Mutating a minibinder against a DUF1893 domain-containing protein

The target is a DUF1893 domain-containing protein from unclassified Candidatus Bathyarchaeota.

Target sequence: MIWRHAQVIFSSPSKGIRPHIEAIETLGKEKLRDTVMADKIVGRAAALLMLYSVPMEIHAGVITTKARELLEAGGVLVCPNAEVSAIKEKDGRIYCPFEAMVQGISDPEKAYHALISKIKSMR

Starting binder sequence: SSEASEEEQDEAIRFVLRMVKGGDERAAAALFRVLKGEEVTLDELRHARSKVKAPGTARIVDDAIREAQ

In silico complex, binder last:
Amino acid sequence: MIWRHAQVIFSSPSKGIRPHIEAIETLGKEKLRDTVMADKIVGRAAALLMLYSVPMEIHAGVITTKARELLEAGGVLVCPNAEVSAIKEKDGRIYCPFEAMVQGISDPEKAYHALISKIKSMR
Amino acid sequence: SSEASEEEQDEAIRFVLRMVKGGDERAAAALFRVLKGEEVTLDELRHARSKVKAPGTARIVDDAIREAQ
Repeated sequence: MIWRHAQVIFSSPSKGIRPHIEAIETLGKEKLRDTVMADKIVGRAAALLMLYSVPMEIHAGVITTKARELLEAGGVLVCPNAEVSAIKEKDGRIYCPFEAMVQGISDPEKAYHALISKIKSMR
Repeated sequence: SSEASEEEQDEAIRFVLRMVKGGDERAAAALFRVLKGEEVTLDELRHARSKVKAPGTARIVDDAIREAQ
């Protein structure tokens, strides 16, 4: 659920980037600027989408080191409960196709367009 | 469905407990209501304000205090 006026609460399943895409498509990235976001798991795909909307701070259940570095370099305050070095460590099933898609993409706008194109093709 | 809502609320409140100093349950409950857009009494808002850790979260509570006055 995302709130525009003074705060945004953003909670998603451990593997979902769709709420981030839906927020940008529904509200526009300008309305997401300077918001507070929350997510259970933050990898590079989620971090790039956050950088496209430029929240002021995010609260993560688990964040990867690369995602935290990316967000901090973009001026976003990161409040993690835990940080891990790699996105997959248990059974390999945590490998998300969206994470693979953004491997090698550092530009948030390019990442957003790649991810939204993929989601639209997945009918 | 409603069952997903119940489990989601439990996970959300546990998440919010980590957003306040010392896992203060009273502060977390007030913050959770603020974040859902629910009304919270001024006393509970001020208690929550004393416990929040991050500046964006503090701004959210400050705005709620302003509206409750």

All structures and binding outcomes here are a model's predictions, and none comes from an experiment.

What does E67Q do to the starting design, our first running best? Binder Glu67, in helix 4, has no lasting contact with the target.

Result: The mutant is predicted to bind far worse and cannot be placed reliably on the target, so it is dropped. The contacts do not explain the loss.

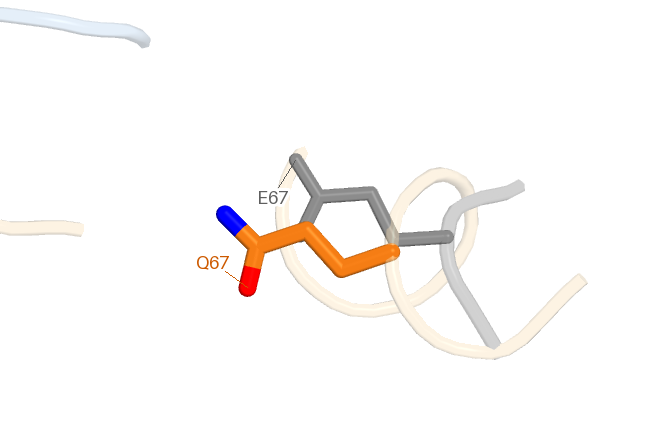
E67Q on the earlier pose, with the old side chain gray and the new one orange; target residues, blue in other close-ups, are too distant to draw. Here and below, any dashes link polar atoms that lie close in one sampled model; a bond that most other predictions lack is treated as absent in the text.

What happens with T57V? Binder Thr57, in helix 4, hydrogen-bonds to target Glu57 and His59 and also makes a backbone hydrogen bond to that glutamate.

Result: The predicted effect is strongly negative, with no convincing bound structure. Valine is about the size of threonine but has no hydroxyl, which suggests that this polar spot needs a hydrogen-bonding side chain. Threonine stays.

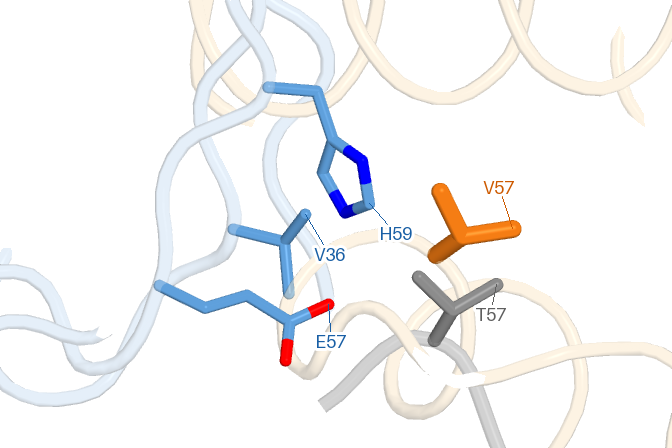
T57V on the earlier pose, with target Val36, Glu57 and His59.

How does L35S fare? Binder Leu35, in helix 2, makes a backbone hydrogen bond to target Trp3.

Result: Predicted binding is worse, and the binder's placement becomes uncertain. Serine has the same backbone, so leucine probably contributes through its hydrophobic bulk or its greater preference for a helix. The mutation is discarded.

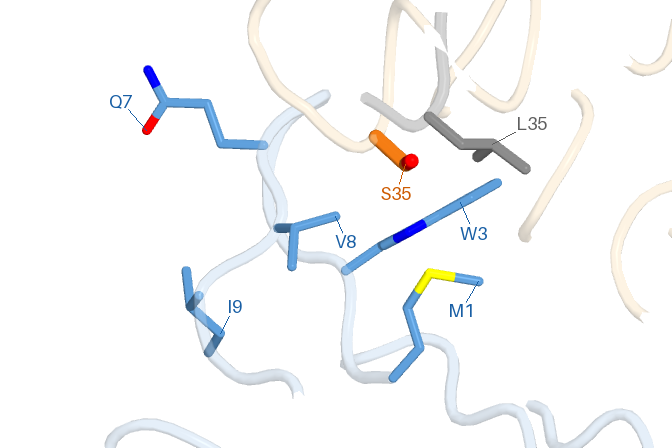
L35S with target Met1, Trp3, Gln7, Val8 and Ile9.

What follows from M19Y? Binder Met19, in helix 1, rests against target His59.

Result: This mutant is predicted to bind far better and becomes the running best. Tyr19 keeps the contact with target His59, adds Cys79 and hydrogen-bonds to the backbone of Pro80. The binder also shifts: its Gln9 meets target Met1, its Ile13 and Val16 meet target Trp3, and its Phe15 leaves target Ala38 and His59. The gain plausibly reflects both the new fit of helix 1 and a side chain that combines a packing surface with a hydrogen-bond donor.

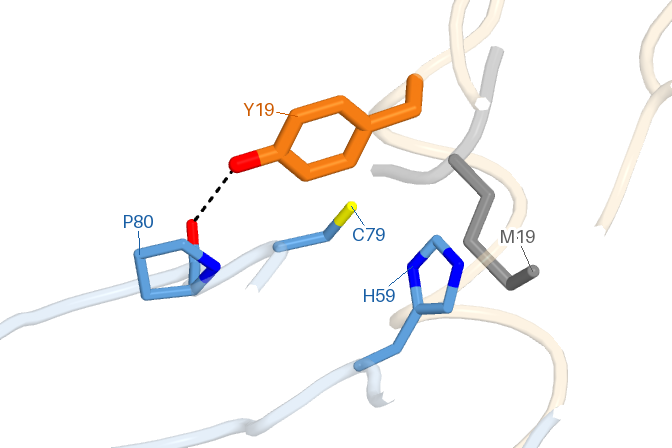
M19Y with target His59, Cys79 and Pro80.

What is the effect of Q9R? Binder Gln9, in helix 1, now lies against target Met1.

Result: The model predicts much worse binding and finds no dependable pose. Arginine may be too long, or its charge unwelcome, beside the hydrophobic methionine. Gln9 is retained.

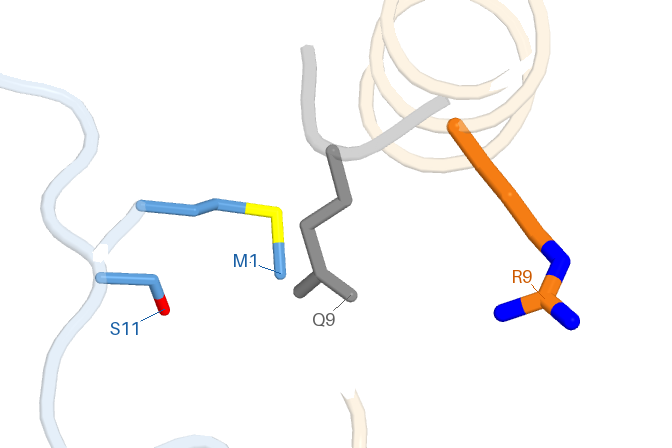
Q9R on the earlier pose, with target Met1 and Ser11.

How does Y19E compare with the running best? Binder Tyr19 touches target His59 and Cys79 and hydrogen-bonds to the Pro80 backbone.

Result: It is predicted to bind far worse, with no clear placement, so tyrosine stays. A charged glutamate has no ring to pack and cannot donate a hydrogen bond to a backbone carbonyl, so it probably fails at both of tyrosine's jobs.

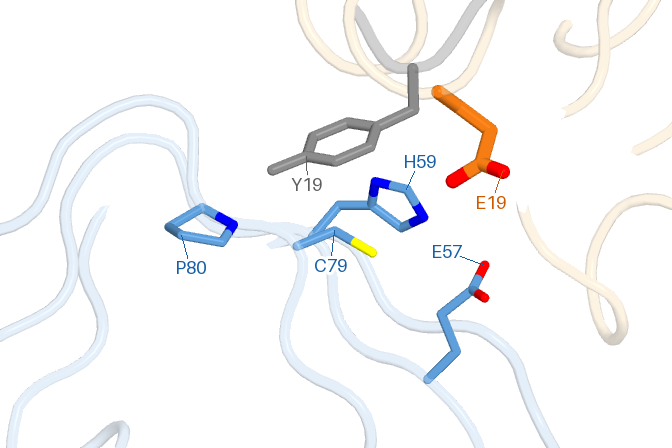
Y19E on the earlier pose, with target Glu57, His59, Cys79 and Pro80.

What do T41S and E67Q do together? Binder Thr41 sits in a loop with no regular target contact, while binder Glu67 now grazes target His5.

Result: The predicted effect is positive, and both mutations enter the running best. Ser41 remains free of steady contacts and Gln67 only brushes target Ala6, so the contacts at these sites explain little. Elsewhere, binder Phe15 gains a backbone hydrogen bond to target Asn81. Neither mutation can take the credit alone. E67Q by itself was strongly unfavorable in the starting design, so its effect may depend on the surrounding sequence and pose.

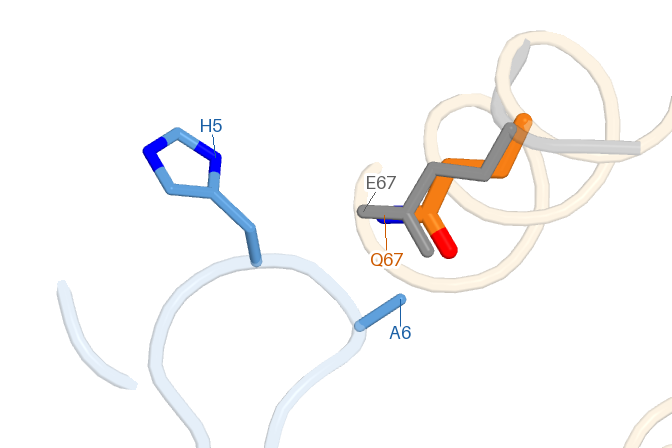
E67Q with target His5 and Ala6.

What does Q9R do in this updated background? Binder Gln9 still contacts target Met1.

Result: Once more the predicted effect is strongly negative, and no trustworthy complex emerges. The same outcome in two backgrounds strengthens the inference that arginine fits poorly here. The running best is unchanged.

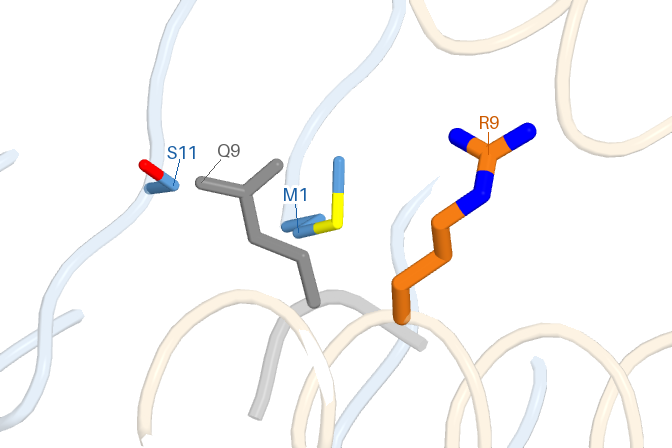
Q9R overlaid on the running best's pose, with target Met1 and Ser11.

What comes of pairing S1N with Y19E? Binder Ser1, at the chain's tip, just reaches target Glu22. Binder Tyr19 lies against target His59, Cys79 and Pro80, with its hydrogen bond to the Pro80 backbone.

Result: The pair is predicted to bind far worse and is dropped. Asn1 has no stable contact. Glu19 touches and hydrogen-bonds to target His59, but loses Cys79 and Pro80 and brings its negative charge close to target Glu57. The backbone bond from binder Phe15 to target Asn81 disappears, as does the contact of binder Ile60 with target His5. Y19E is the likelier cause, given its earlier outcome alone, and charge repulsion may contribute.

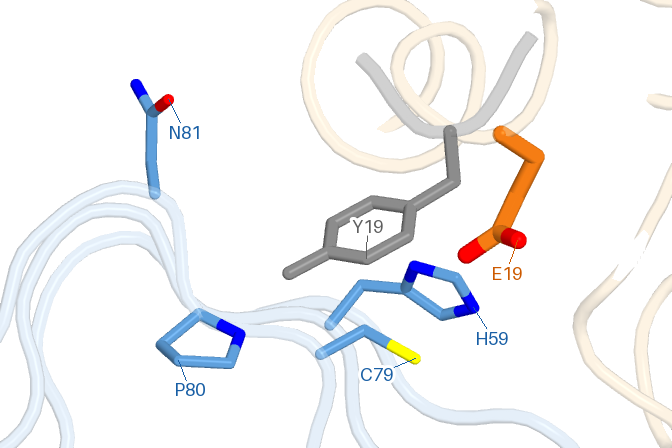
Y19E with target His59, Cys79, Pro80 and Asn81.

How does the design respond to F15Q? Binder Phe15, in helix 1, nestles against target Asp39, Lys40, Gly61 and Asn81 and makes a backbone hydrogen bond to the last of these.

Result: Predicted binding is much worse, and the model cannot settle on a pose. A flexible, polar glutamine probably cannot replace the broad, flat surface of the ring. Phe15 remains.

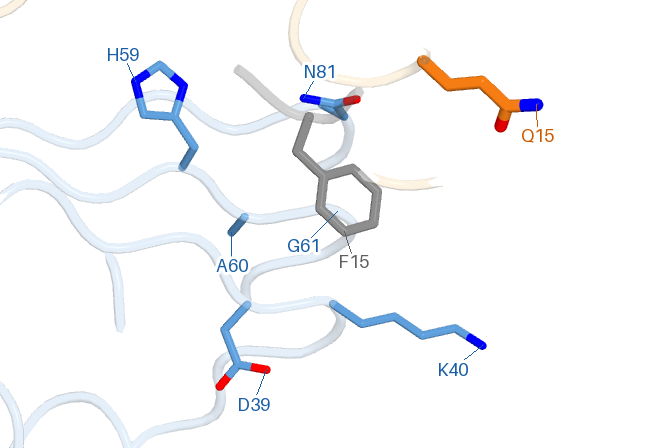
F15Q on the earlier pose, with target residues including Asp39, Lys40, Gly61 and Asn81.

What about Y19R? The binder tyrosine being replaced spans target His59, Cys79 and Pro80 and hydrogen-bonds to the proline's backbone.

Result: Predicted binding is about the same, and the running best keeps tyrosine. Arg19 contacts target His59 and Cys79 and preserves the bond to Pro80. Binder Arg59 gains a hydrogen bond to the backbone of target Asp34, while binder Phe15 loses its backbone bond to target Asn81. A long side chain ending in a donor can apparently stand in for tyrosine without being aromatic.

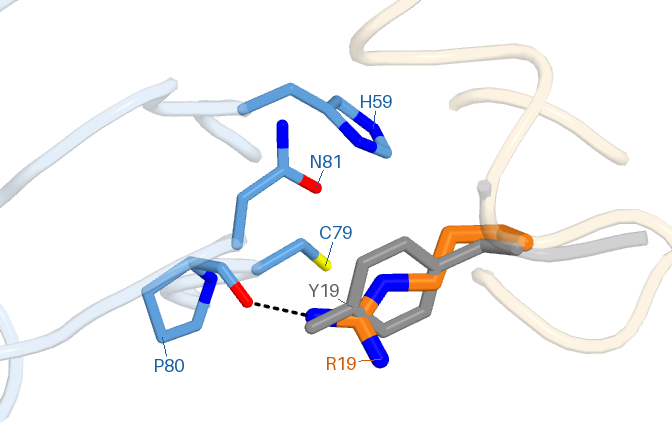
Y19R with target His59, Cys79, Pro80 and Asn81.

What happens when F15E is combined with S41T? Binder Phe15 covers target Asp39, Lys40, Gly61 and Asn81, whereas binder Ser41, here returned to threonine, has no persistent partner.

Result: The predicted effect is large and negative, with no reliable bound arrangement, and neither mutation is kept. Loss of the ring is the natural suspect after F15Q, but this mutant cannot separate the two changes.

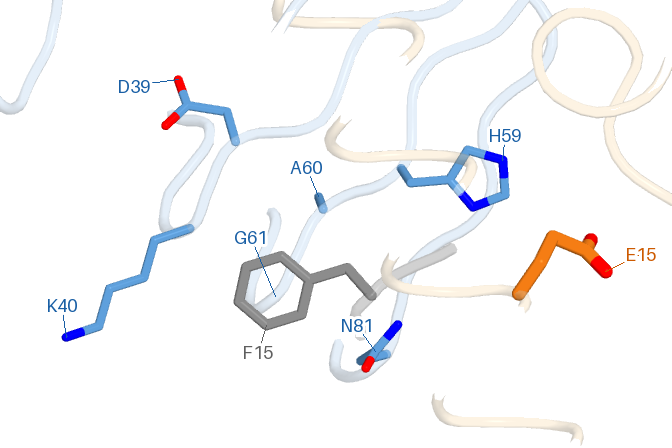
F15E on the earlier pose, with target residues including Asp39, Lys40, Gly61 and Asn81.

What does F15E do alone? Binder Phe15 starts with the same contacts, including the positively charged target Lys40.

Result: This mutant is also predicted to bind far worse and is set aside. Glu15 lies against target Lys40 and forms a salt bridge with it, but gives up Asp39, Gly61 and Asn81. Binder Asp63 also loses a hydrogen bond to target His5. One new charge pair seems a poor trade for the ring's wider packing.

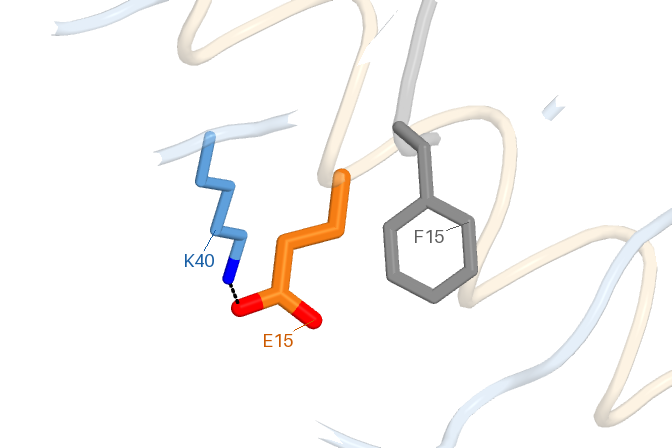
F15E with target Lys40, the old binder laid onto the new pose.

What does A54M change? Binder Ala54, in the loop before helix 4, makes only glancing contact with target Glu57, His59 and Cys79.

Result: The mutant is predicted to bind better and takes over as the running best. Met54 settles against target Glu57 and Cys79. Its longer, flexible side chain likely fills space that alanine's methyl group leaves open.

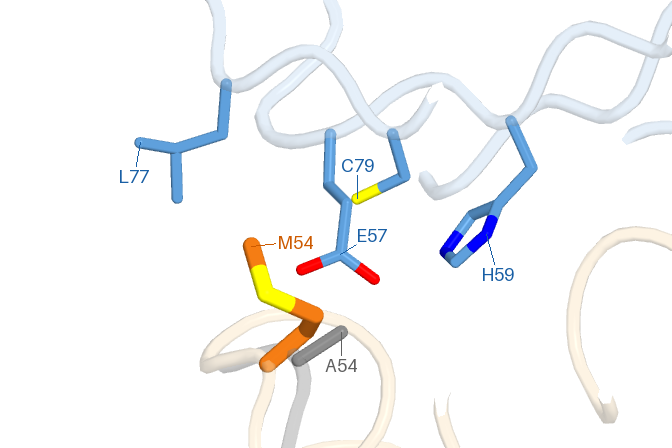
A54M with target Glu57, His59, Leu77 and Cys79.

Where does F15Y leave the design? Binder Phe15 still sits against target Asp39, Lys40, Gly61 and Asn81, with its backbone bond to Asn81.

Result: The predicted effect is roughly neutral, and phenylalanine is retained. Tyr15 preserves all those contacts, although binder Glu11 loses its packing and salt bridge with target Lys40. Taken with the glutamine and glutamate mutants, this suggests that the aromatic ring is what matters, and that a hydroxyl brings no net benefit here.

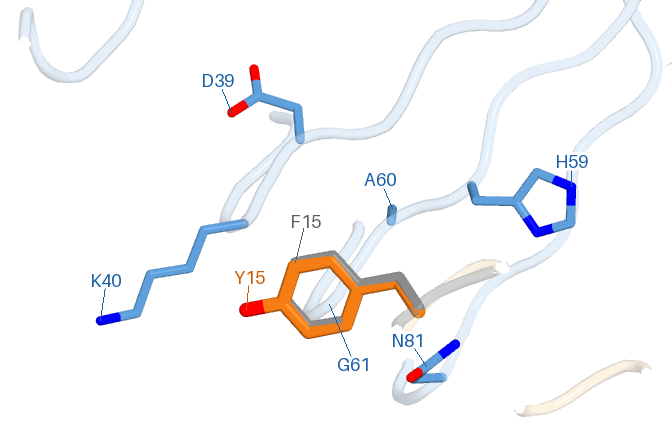
F15Y with target residues including Asp39, Lys40, Gly61 and Asn81.

How does R59F turn out? Binder Arg59, in helix 4, leans on target Met56.

Result: Much worse binding is predicted, so arginine stays. Phe59 finds no lasting target contact. Binder Arg18 gains a hydrogen bond to target Asn81, but binder Phe15 loses both its packing and its backbone bond there, and binder Ile13 parts from target Met1. Arginine's flexible chain may reach the methionine in a way a rigid ring cannot, even though the ring is more hydrophobic.

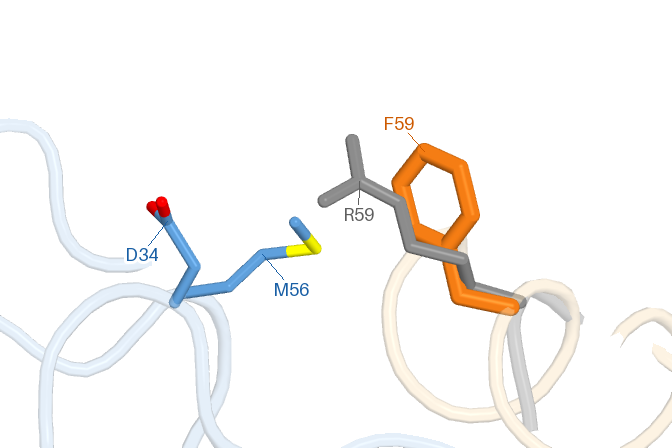
R59F with target Asp34 and Met56.

What does S1N do by itself? Binder Ser1 only skims target Glu22.

Result: Predicted binding is essentially unchanged, and the mutation is not carried forward. Asn1 makes no steady contact, consistent with a chain end that contributes little. This supports attributing the earlier loss from S1N with Y19E to the glutamate.

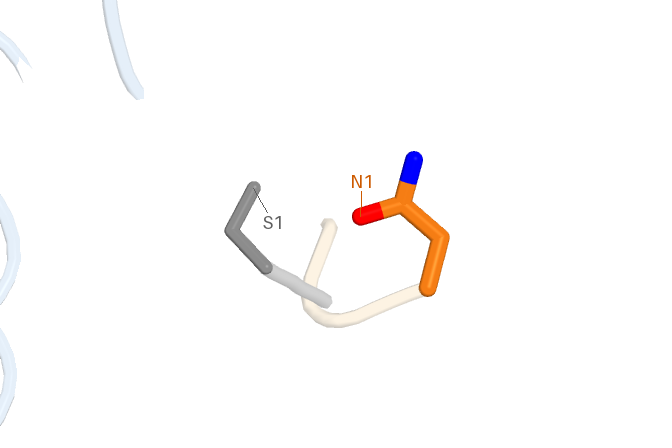
S1N, the old binder laid onto the new pose, with no target residue near enough to draw.

What is the outcome of Y19F? Binder Tyr19 contacts target His59, Cys79 and Pro80 and hydrogen-bonds to the Pro80 backbone.

Result: The mutant is predicted to bind worse, and tyrosine is kept. Phe19 still touches target Cys79 and Pro80, but the hydrogen bond and the His59 contact are gone. Binder Phe15 picks up target Ala60 while losing its packing and backbone bond with Asn81. Since only a hydroxyl is removed, and arginine makes the same bond and is tolerated, a donor at this position appears to matter.

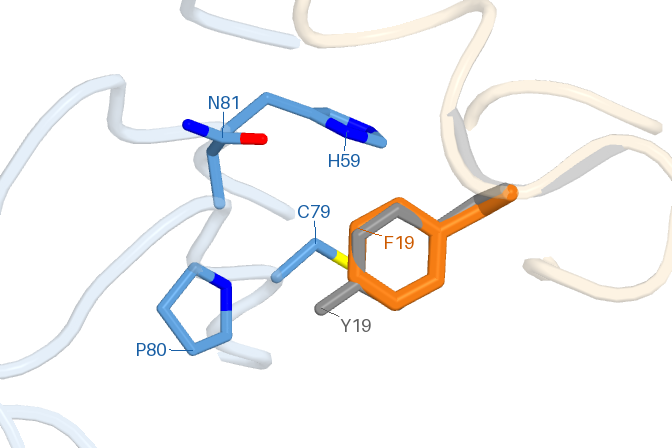
Y19F with target His59, Cys79, Pro80 and Asn81.

The overall best design carries M19Y, T41S, A54M and E67Q. It is predicted to bind far better than the starting design, and its interface is modelled with confidence.

Final binder sequence: SSEASEEEQDEAIRFVLRYVKGGDERAAAALFRVLKGEEVSLDELRHARSKVKMPGTARIVDDAIRQAQ

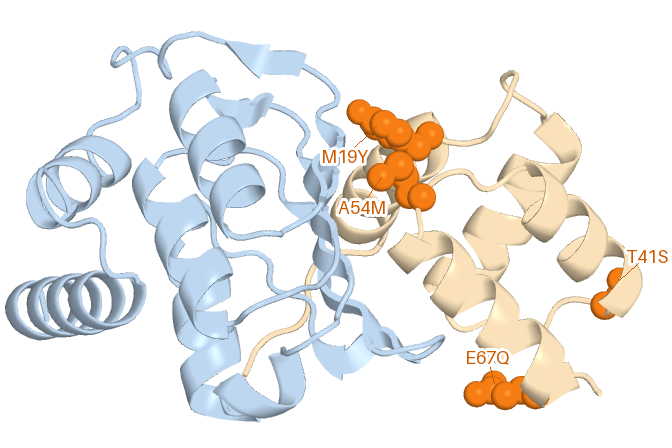
The final complex, with the target pale blue, the binder pale orange and the side chains that differ from the start as orange spheres.

The predictions favor a binder that engages this target mainly through helices 1 and 4. In helix 1, position 15 calls for an aromatic ring, phenylalanine or tyrosine, against target Asp39, Lys40, Gly61 and Asn81. Position 19 calls for a long side chain, tyrosine or arginine, that lies along target His59 and Cys79 and donates a hydrogen bond to the Pro80 backbone. Binder Gln9 suits target Met1, and the hydrophobic binder residues Ile13, Val16, Leu35 and Ile60 gather around target Trp3, though of these four only Leu35 is probed by mutation.

In and just before helix 4, the predictions favor methionine over alanine at binder position 54, reaching target Glu57 and Cys79. They also favor a hydrogen-bonding threonine at binder position 57, facing target Glu57, and arginine at binder position 59, against target Met56. Binder Ser41 and Gln67 are favored together, for no reason evident in their own contacts.

The models argue against glutamate at binder positions 15 and 19, glutamine at 15, arginine at 9, serine at 35 and phenylalanine at 59, and against removing the hydrogen-bond donor at 19 or 57.